Student: The target is a phage P1-related protein from Candidatus Moranbacteria, and the binder is a 76-residue minibinder.

Target sequence: MLKMPKLILLEDHDGNWEIYFEKVFGIFKKDFMAGNLKCNGINVIYIHNPEYKGKPFSFWHLISEGKIEDQRLPEIRRCERIGWPKAIIENSNDNSVKAWVVKRHNRKGKNQNRLCLCFGEWEYLVVLTVRKNLYVLCTAYPITFERRKYQLRKEYEEFRKKQTPPREAVSDAPSTAW

Starting binder: MKKYNFSEKQWKSLDSLVEDFKKYKDNPKEFELTANFARMLLREFLRQNGEDPSPFPIDISSEEMAKALLEVVKNR

In silico complex, binder last:
């Protein structure tokens, strides 16, 4: 059974916010910046620029929430779970991880496939952007709203339907990247 | 003014943020970042203690956050 890493709790760091925050970044650094993270044998990278206070864009995005990027606010539940994205990515074939691909159109109208990895009963989501020979960390977060869980469940179920070949062999792609 | 029953560790974190606000008063980007952490930490400490976070809304301005935090610390 897949077990998530221990939560990184502020209370375990002597009430020192700066020590806590550097611990959280230290985990991201080890998990994503060492250059050896793979999902099913495919390299996973992070987005470095723009950097702020020596920390890359993906780190700030991962510990923050909000729809508008430059208005995102740090969020403690995300900080506590900073080690969960790597664990889910590395174990994407475990029975406790649901995996599906969603097609999106970017602002330029180009297709952008996203690999979604969801741990547990709609507990935590990792989203990777699919590139030719690699994945790029897009976002990851605990799922706290029932409306969001419902949306994701619908996406997953629709993906699963397309993976069951019909007798007449109807498909919108001959091979779907994972 | 409401008095809060934060732990010694919680007060230490809030004191550190007050000092950071003073340190960064002429650095808008650092001041804003300090306010973002203050919003997060104060609201989390209130939650941990079963207290109402509504006096400190998540969208409070950075200047208002600094003022509010100073009052909380002064009235401990």
């Amino acid at each position: 059974m897949l077990k998530m890493p221990k939560l990184i709790l502020l209370e375990d760091h002597d009430g020192n916010w700066e020590i806590y925050f550097e611990k959280v970044f230290g985990i991201f650094k080890k998990d994503f910046m060492a250059g050896n993270l793979k999902c099913n044998g495919i390299n996973v990278i992070y987005i470095h620029n723009p950097e702020y206070k020596g920390k890359p864009f993906s780190f700030w995005h991962l510990i923050s929430e909000g729809k508008i990027e430059d208005q995102r606010l740090p969020e403690i539940r995300r900080c506590e779970r900073i080690g969960w994205p790597k664990a889910i990515i590395e174990n994407s074939n475990d029975n406790s991880v649901k995996a599906w691909v969603v097609k999106r159109h970017n602002r330029k109208g180009k297709n952008q496939n996203r690999l979604c990895l969801c741990f547990g009963e709609w507990e935590y989501l990792v989203v990777l952007t699919v590139r030719k020979n690699l994945y790029v960390l897009c976002t990851a977060y605990p799922i706290t709203f029932e409306r969001r869980k419902y949306q994701l469940r619908k996406e997953y179920e629709e993906f699963r339907k397309k993976q069951t070949p019909p007798r007449e062999a109807v498909s919108d792609a001959p091979s779907t990247a994972w | 003014m409401k008095k809060y029953n934060f732990s010694e560790k919680q007060w230490k974190s809030l004191d550190s943020l007050v000092e950071d606000f003073k340190k960064y008063k002429d650095n808008p980007k650092e001041f804003e970042l300090t306010a973002n952490f203050a919003r997060m930490l104060l609201r989390e400490f209130l939650r941990q203690n079963g207290e109402d976070p509504s006096p400190f809304p998540i969208d409070i301005s950075s200047e208002e956050m600094a003022k509010a935090l100073l009052e909380v610390v002064k009235n401990r």

Where do they meet?

Tutor: The target's site has a nonpolar center of Trp17, Phe21, Trp60, Pro74 and Ile76, bordered by loops carrying Asp14, Gly15, Tyr52 and Lys53. The binder's second helix covers the center, and its first reaches the Asp14 loop. All structures and binding outcomes here are computed, not measured. Each trial alters the template, meaning the best design so far.

Student: What does Met40Asp do in the binder?

Tutor: Predicted affinity is far lower. Met40, in the second helix, lies against the target's Trp17, Pro74, Glu75 and Ile76. The variant has no reliable placement, but burying a short, charged side chain there is probably costly.

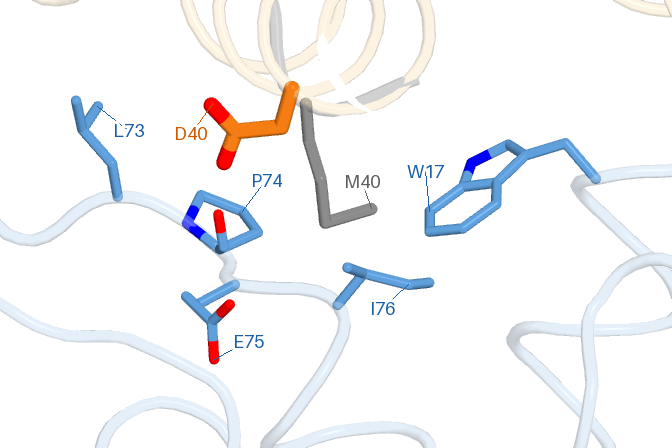
Met40Asp overlaid on the earlier pose near target Trp17 and Ile76, with the old side chain gray, the new orange and target residues blue. Here and below, any dashes link polar atoms that lie close in one sampled model; the description keeps to bonds found in a majority of the models.

Student: And Lys9Glu/Ser13Gln/Phe37His?

Tutor: It comes out far behind in the prediction, with its position uncertain. In the template, Lys9 forms a salt bridge with target Asp14, Ser13 hydrogen-bonds to the target's Gly15 backbone, and Phe37 nestles among target Trp17, Phe21, Trp60 and Pro74. Charge repulsion or a more polar ring could each hurt.

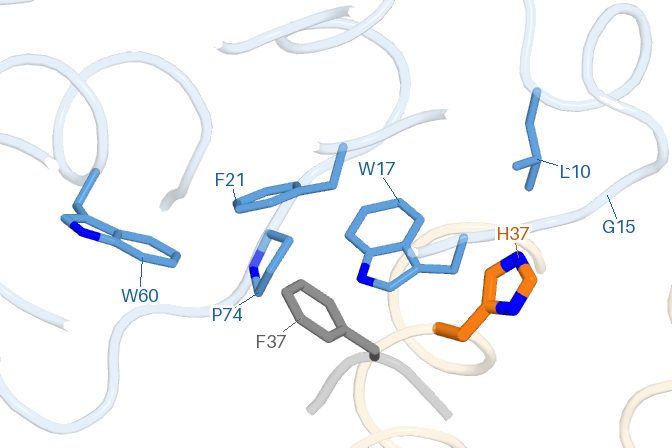
Phe37His among target Trp17, Phe21, Trp60 and Pro74.

Student: How about Lys9Gln/Ser13Leu/Asn36Trp?

Tutor: Predicted affinity is much lower, and no dependable complex emerges. The first helix gives up the charge and hydroxyl that engage the target's loop. Tryptophan may also be too bulky where Asn36 rests on target Leu73 and Pro74.

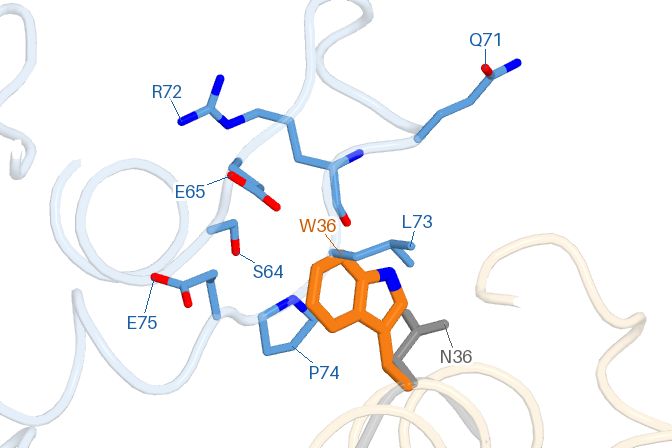
Asn36Trp overlaid on the earlier pose, beside target Leu73 and Pro74.

Student: What happens with Phe37Tyr?

Tutor: It falls far behind in the prediction and cannot be placed confidently. The only addition is a hydroxyl, which suggests that the target's aromatic pocket lacks either room or a hydrogen-bond partner for it.

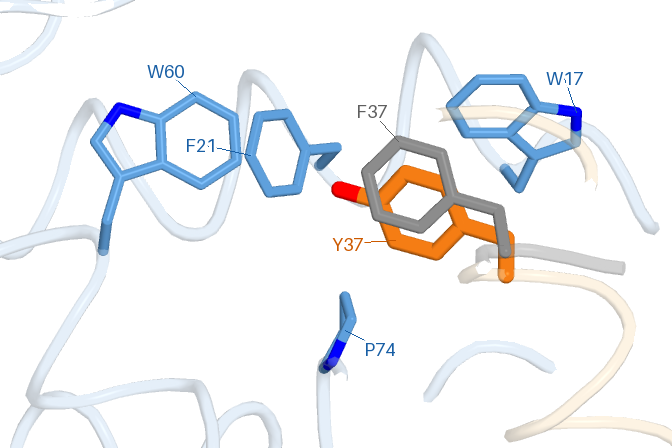
Phe37Tyr with target Trp17, Phe21, Trp60 and Pro74.

Student: And Lys9Asn/Ser13Thr/Met40Lys?

Tutor: Predicted affinity is far lower, with no trustworthy pose. Like aspartate, lysine brings charge to the largely nonpolar surroundings of binder position 40. That is a plausible cause, though the first-helix mutations may contribute.

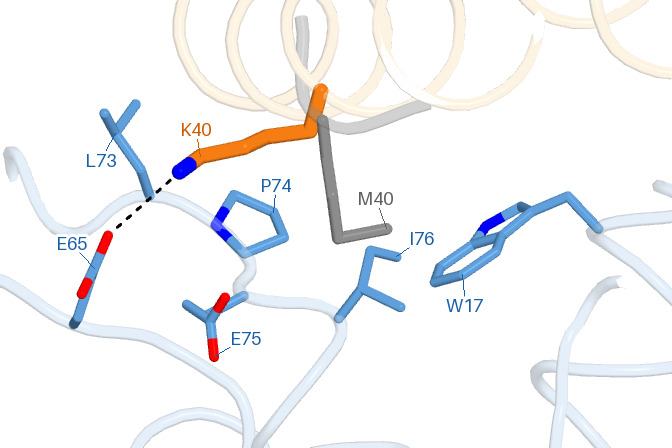
Met40Lys near target Trp17, Pro74, Glu75 and Ile76.

Student: What about Glu30Met/Asn36Leu/Leu41Phe?

Tutor: The prediction puts it far behind, and the binder shifts. Glu30's hydrogen bond to target Tyr52 and salt bridge to Lys53 give way to methionine touching Trp17. Leu36 keeps only target Pro74, while Phe41 reaches Leu10 as well as Trp17. The first helix gains contacts but loses its bonds to target Asp14 and Gly15. Extra nonpolar surface apparently cannot replace those polar anchors.

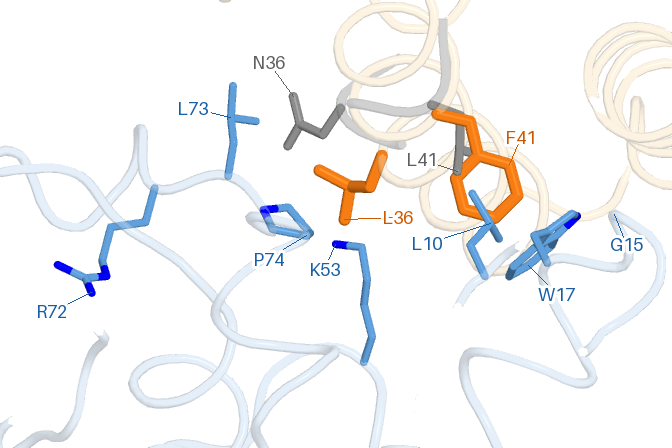
Asn36Leu and Leu41Phe with target Leu10, Trp17, Leu73 and Pro74.

Student: How does Lys29Tyr fare?

Tutor: Its predicted affinity is much lower. Both side chains lean on target Tyr52 from the second helix, so the contacts do not explain the drop.

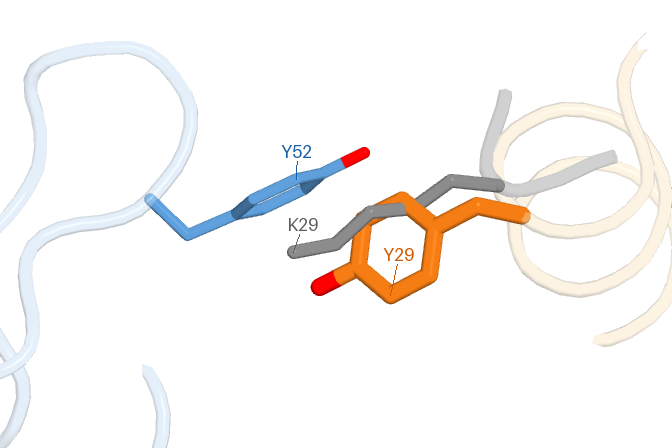
Lys29Tyr beside target Tyr52.

Student: And Ser13Gln/Phe37His/Met40Thr?

Tutor: It comes out far behind in the prediction, without a settled pose. Both central residues become smaller and more polar, probably covering target Trp17 and Pro74 less well, although the loss of Ser13 may matter too.

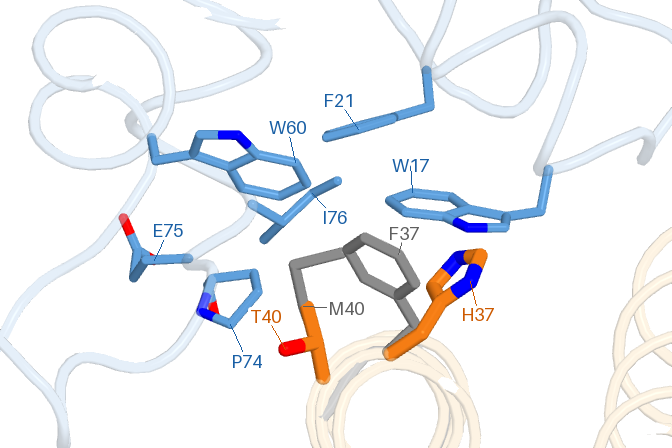
Met40Thr and Phe37His overlaid on the earlier pose, near target Trp17, Trp60 and Pro74.

Student: What does Glu30Asp do?

Tutor: Predicted affinity is higher, and this becomes the template. Asp30 keeps the hydrogen bond to target Tyr52 and the salt bridge to Lys53, though it no longer packs against that lysine. The binder's Lys29 backbone gains a hydrogen bond to Tyr52, and its Lys9 gains one to the target's Glu11 backbone. The shorter acid may let the helix settle closer.

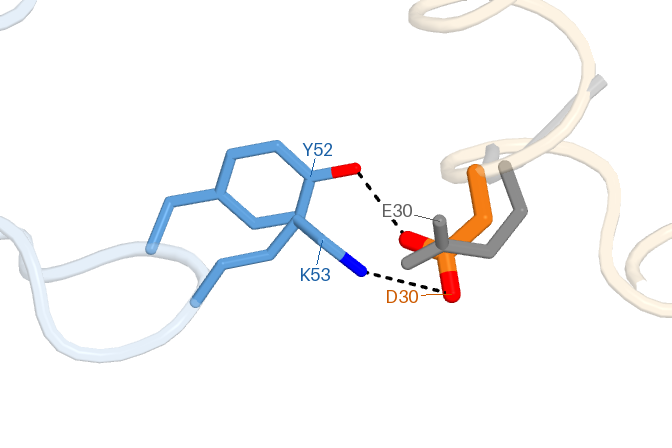
Glu30Asp with target Tyr52 and Lys53.

Student: And Gln10Glu/Asp30Glu/Leu33Met?

Tutor: That lands far behind the new template in the prediction. Binder position 10, in the first helix, has no lasting target contact either way. Met33 keeps leucine's contacts with target Tyr52 and Trp60 but loses Lys53. The Lys29 backbone bond also disappears, so restoring the longer acid is a reasonable suspect.

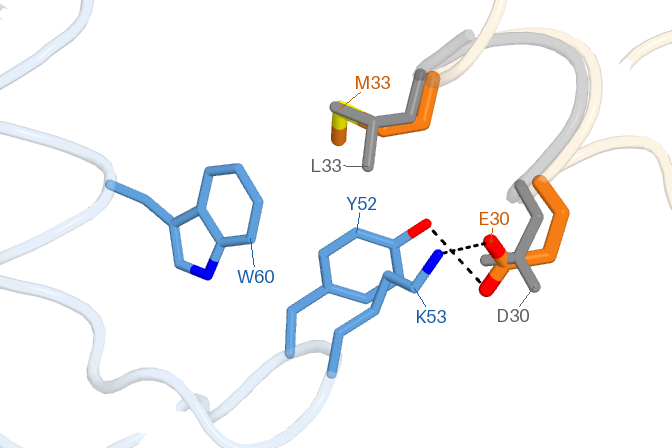
Asp30Glu and Leu33Met near target Tyr52, Lys53 and Trp60.

Student: What about Lys9Ser/Ser13Trp/Ile58Met?

Tutor: Predicted affinity is far lower, and the binder's placement is unclear. Ser13 sits against the target's Gly15 backbone, where tryptophan probably cannot fit. Serine also lacks Lys9's reach, while Ile58, in a binder loop, only grazes target Leu73 to begin with.

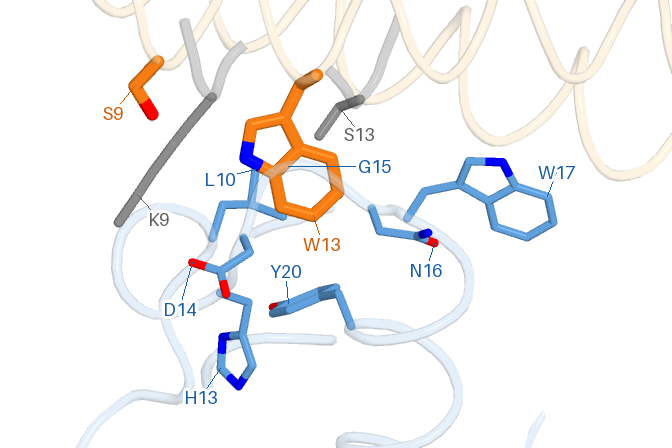
Ser13Trp and Lys9Ser beside target Asp14, Gly15 and Trp17.

Student: How does Lys29Leu/Asp30Asn/Phe45Lys do?

Tutor: It comes out far behind in the prediction, with no convincing arrangement. Neutral asparagine cannot form the salt bridge to target Lys53, lysine replaces the ring covering target Leu10, and leucine changes the surface offered to Tyr52. Any of these could be responsible.

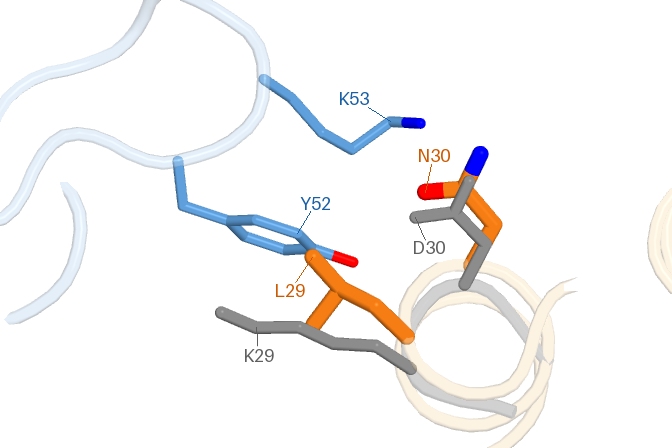
Asp30Asn and Lys29Leu overlaid on the earlier pose, by target Tyr52 and Lys53.

Student: And Lys29Ala/Met40Leu/Phe45Leu?

Tutor: Much lower predicted affinity, again without a reliable pose. Binder positions 29 and 45 shrink where they meet target Tyr52 and Leu10, and position 40 becomes branched beside Pro74 and Ile76. The combined loss of fit may be too great.

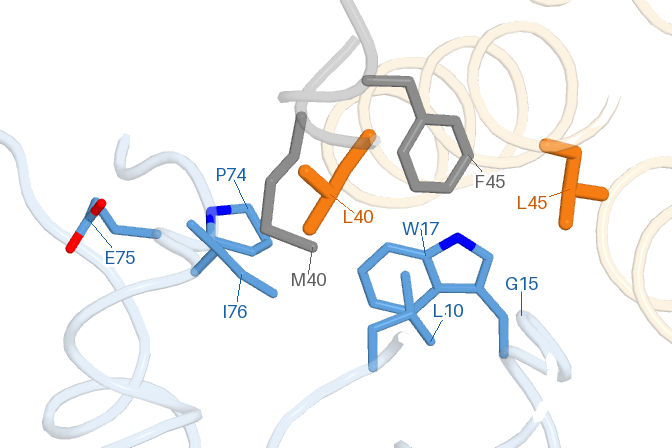
Met40Leu and Phe45Leu with target Leu10, Pro74 and Ile76.

Student: What about Lys9Asn/Ser16Lys/Gln48Leu?

Tutor: It comes out ahead in the prediction, and all three enter the template. Ser16 hardly reaches target Glu18 from the first helix, whereas Lys16 forms a salt bridge with it. Leu48, in the second helix, rests on target Glu11, which glutamine only brushes. Asn9 gives up the Glu11 backbone bond and lies against target Asp14 and Asn16. Better charge pairing and edge packing may both help, but no mutation is isolated.

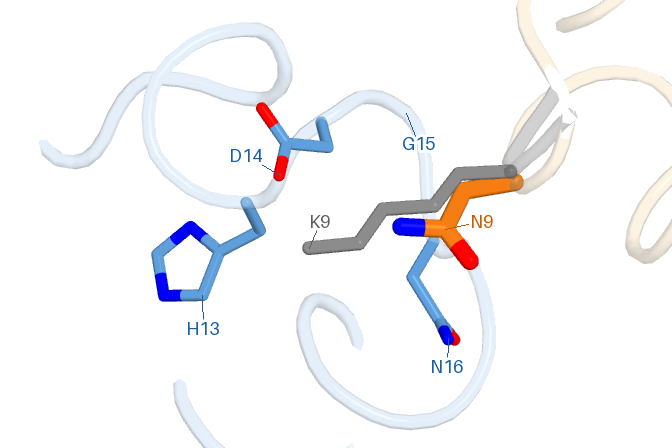
Lys9Asn near target Asp14 and Asn16, with the old binder overlaid on the new pose.

Student: And Gln10Glu/Trp11Tyr/Leu33Met?

Tutor: Predicted affinity is higher, so the template takes all three. The contacts offer no clear reason: position 10 still skims target Asp14 and Gly15, position 11 makes no persistent contact, and Met33 keeps target Tyr52 while losing Lys53 and Trp60. Two of these mutations also appear in the trial with Asp30Glu, which adds suspicion to that reversal, though the designs differ elsewhere too.

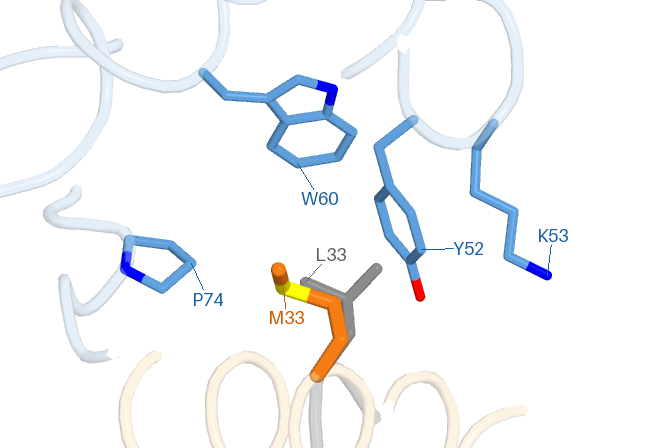
Leu33Met with target Tyr52, Lys53 and Trp60.

Student: What does Glu10Gly/Phe37Met/Met40Phe do?

Tutor: It drops far behind in the prediction, leaving the pose in doubt. Swapping the central side chains preserves their nonpolar character, so the target's surface around Trp17 and Pro74 seems to need particular shapes. Glycine could also loosen the first helix.

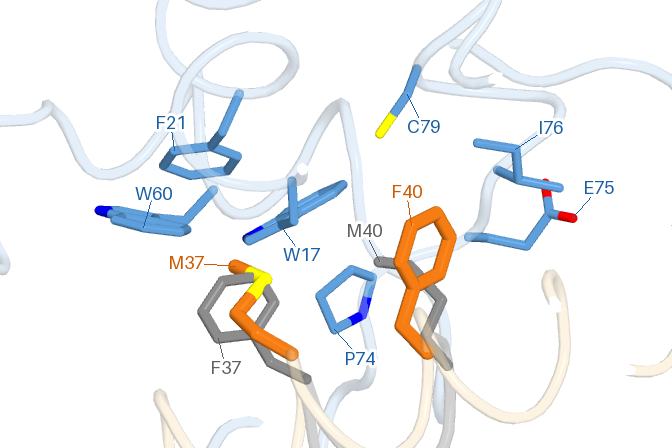
Met40Phe and Phe37Met among target Trp17, Phe21, Trp60 and Pro74.

Student: And Met40Ile?

Tutor: Predicted affinity is about the same, and the template keeps methionine. Isoleucine retains target Ile76 and trades Trp17, Pro74 and Glu75 for Leu73, which binder Ile58 now also presses against. The new packing may offset what is lost.

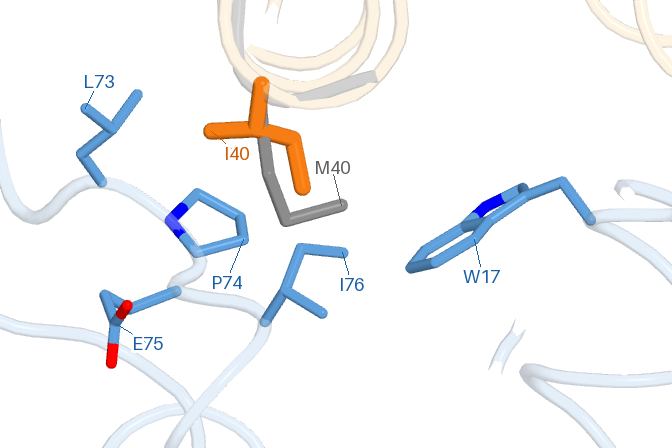
Met40Ile near target Trp17, Leu73, Pro74 and Ile76.

Student: Which design is best overall?

Tutor: The one carrying Lys9Asn/Gln10Glu/Trp11Tyr/Ser16Lys/Glu30Asp/Leu33Met/Gln48Leu. Its predicted affinity is far higher than the starting binder's, and its interface is modelled with confidence.

Final binder: MKKYNFSENEYKSLDKLVEDFKKYKDNPKDFEMTANFARMLLREFLRLNGEDPSPFPIDISSEEMAKALLEVVKNR

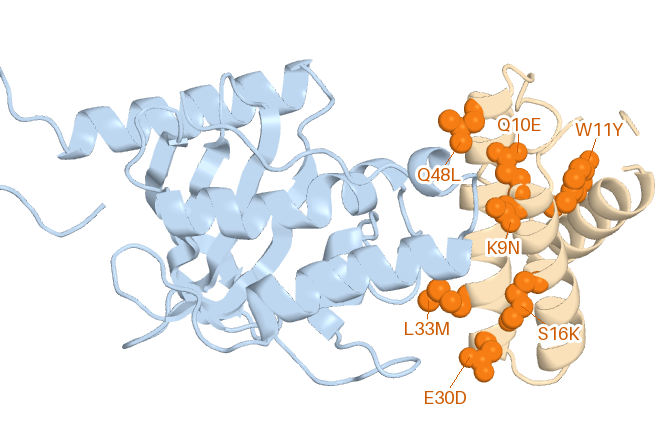
The final complex, with the target pale blue, the binder pale orange and side chains that differ from the start as orange spheres.

Student: So what does this target want from a binder?

Tutor: The predictions favor a closely fitted nonpolar center on the second helix. That means phenylalanine at 37 for the target's aromatic pocket and methionine or isoleucine at 40, with Leu41 and Phe45 covering target Trp17 and Leu10.

Around it, they favor a short acid at binder position 30 for target Tyr52 and Lys53, lysine over tyrosine at 29, and a small serine at 13 for the target's backbone. Binder Asn36 stays on Leu73 and Pro74, and binder Glu44 pairs with target Arg77. Asn9, Lys16, Met33 and Leu48 have support only in combinations, and the Lys16 salt bridge is not evident in the final complex.

They argue against charge at 40 and an added hydroxyl at 37 and, less certainly, against bulky residues at 13 or 36 and trading polar anchors for nonpolar surface.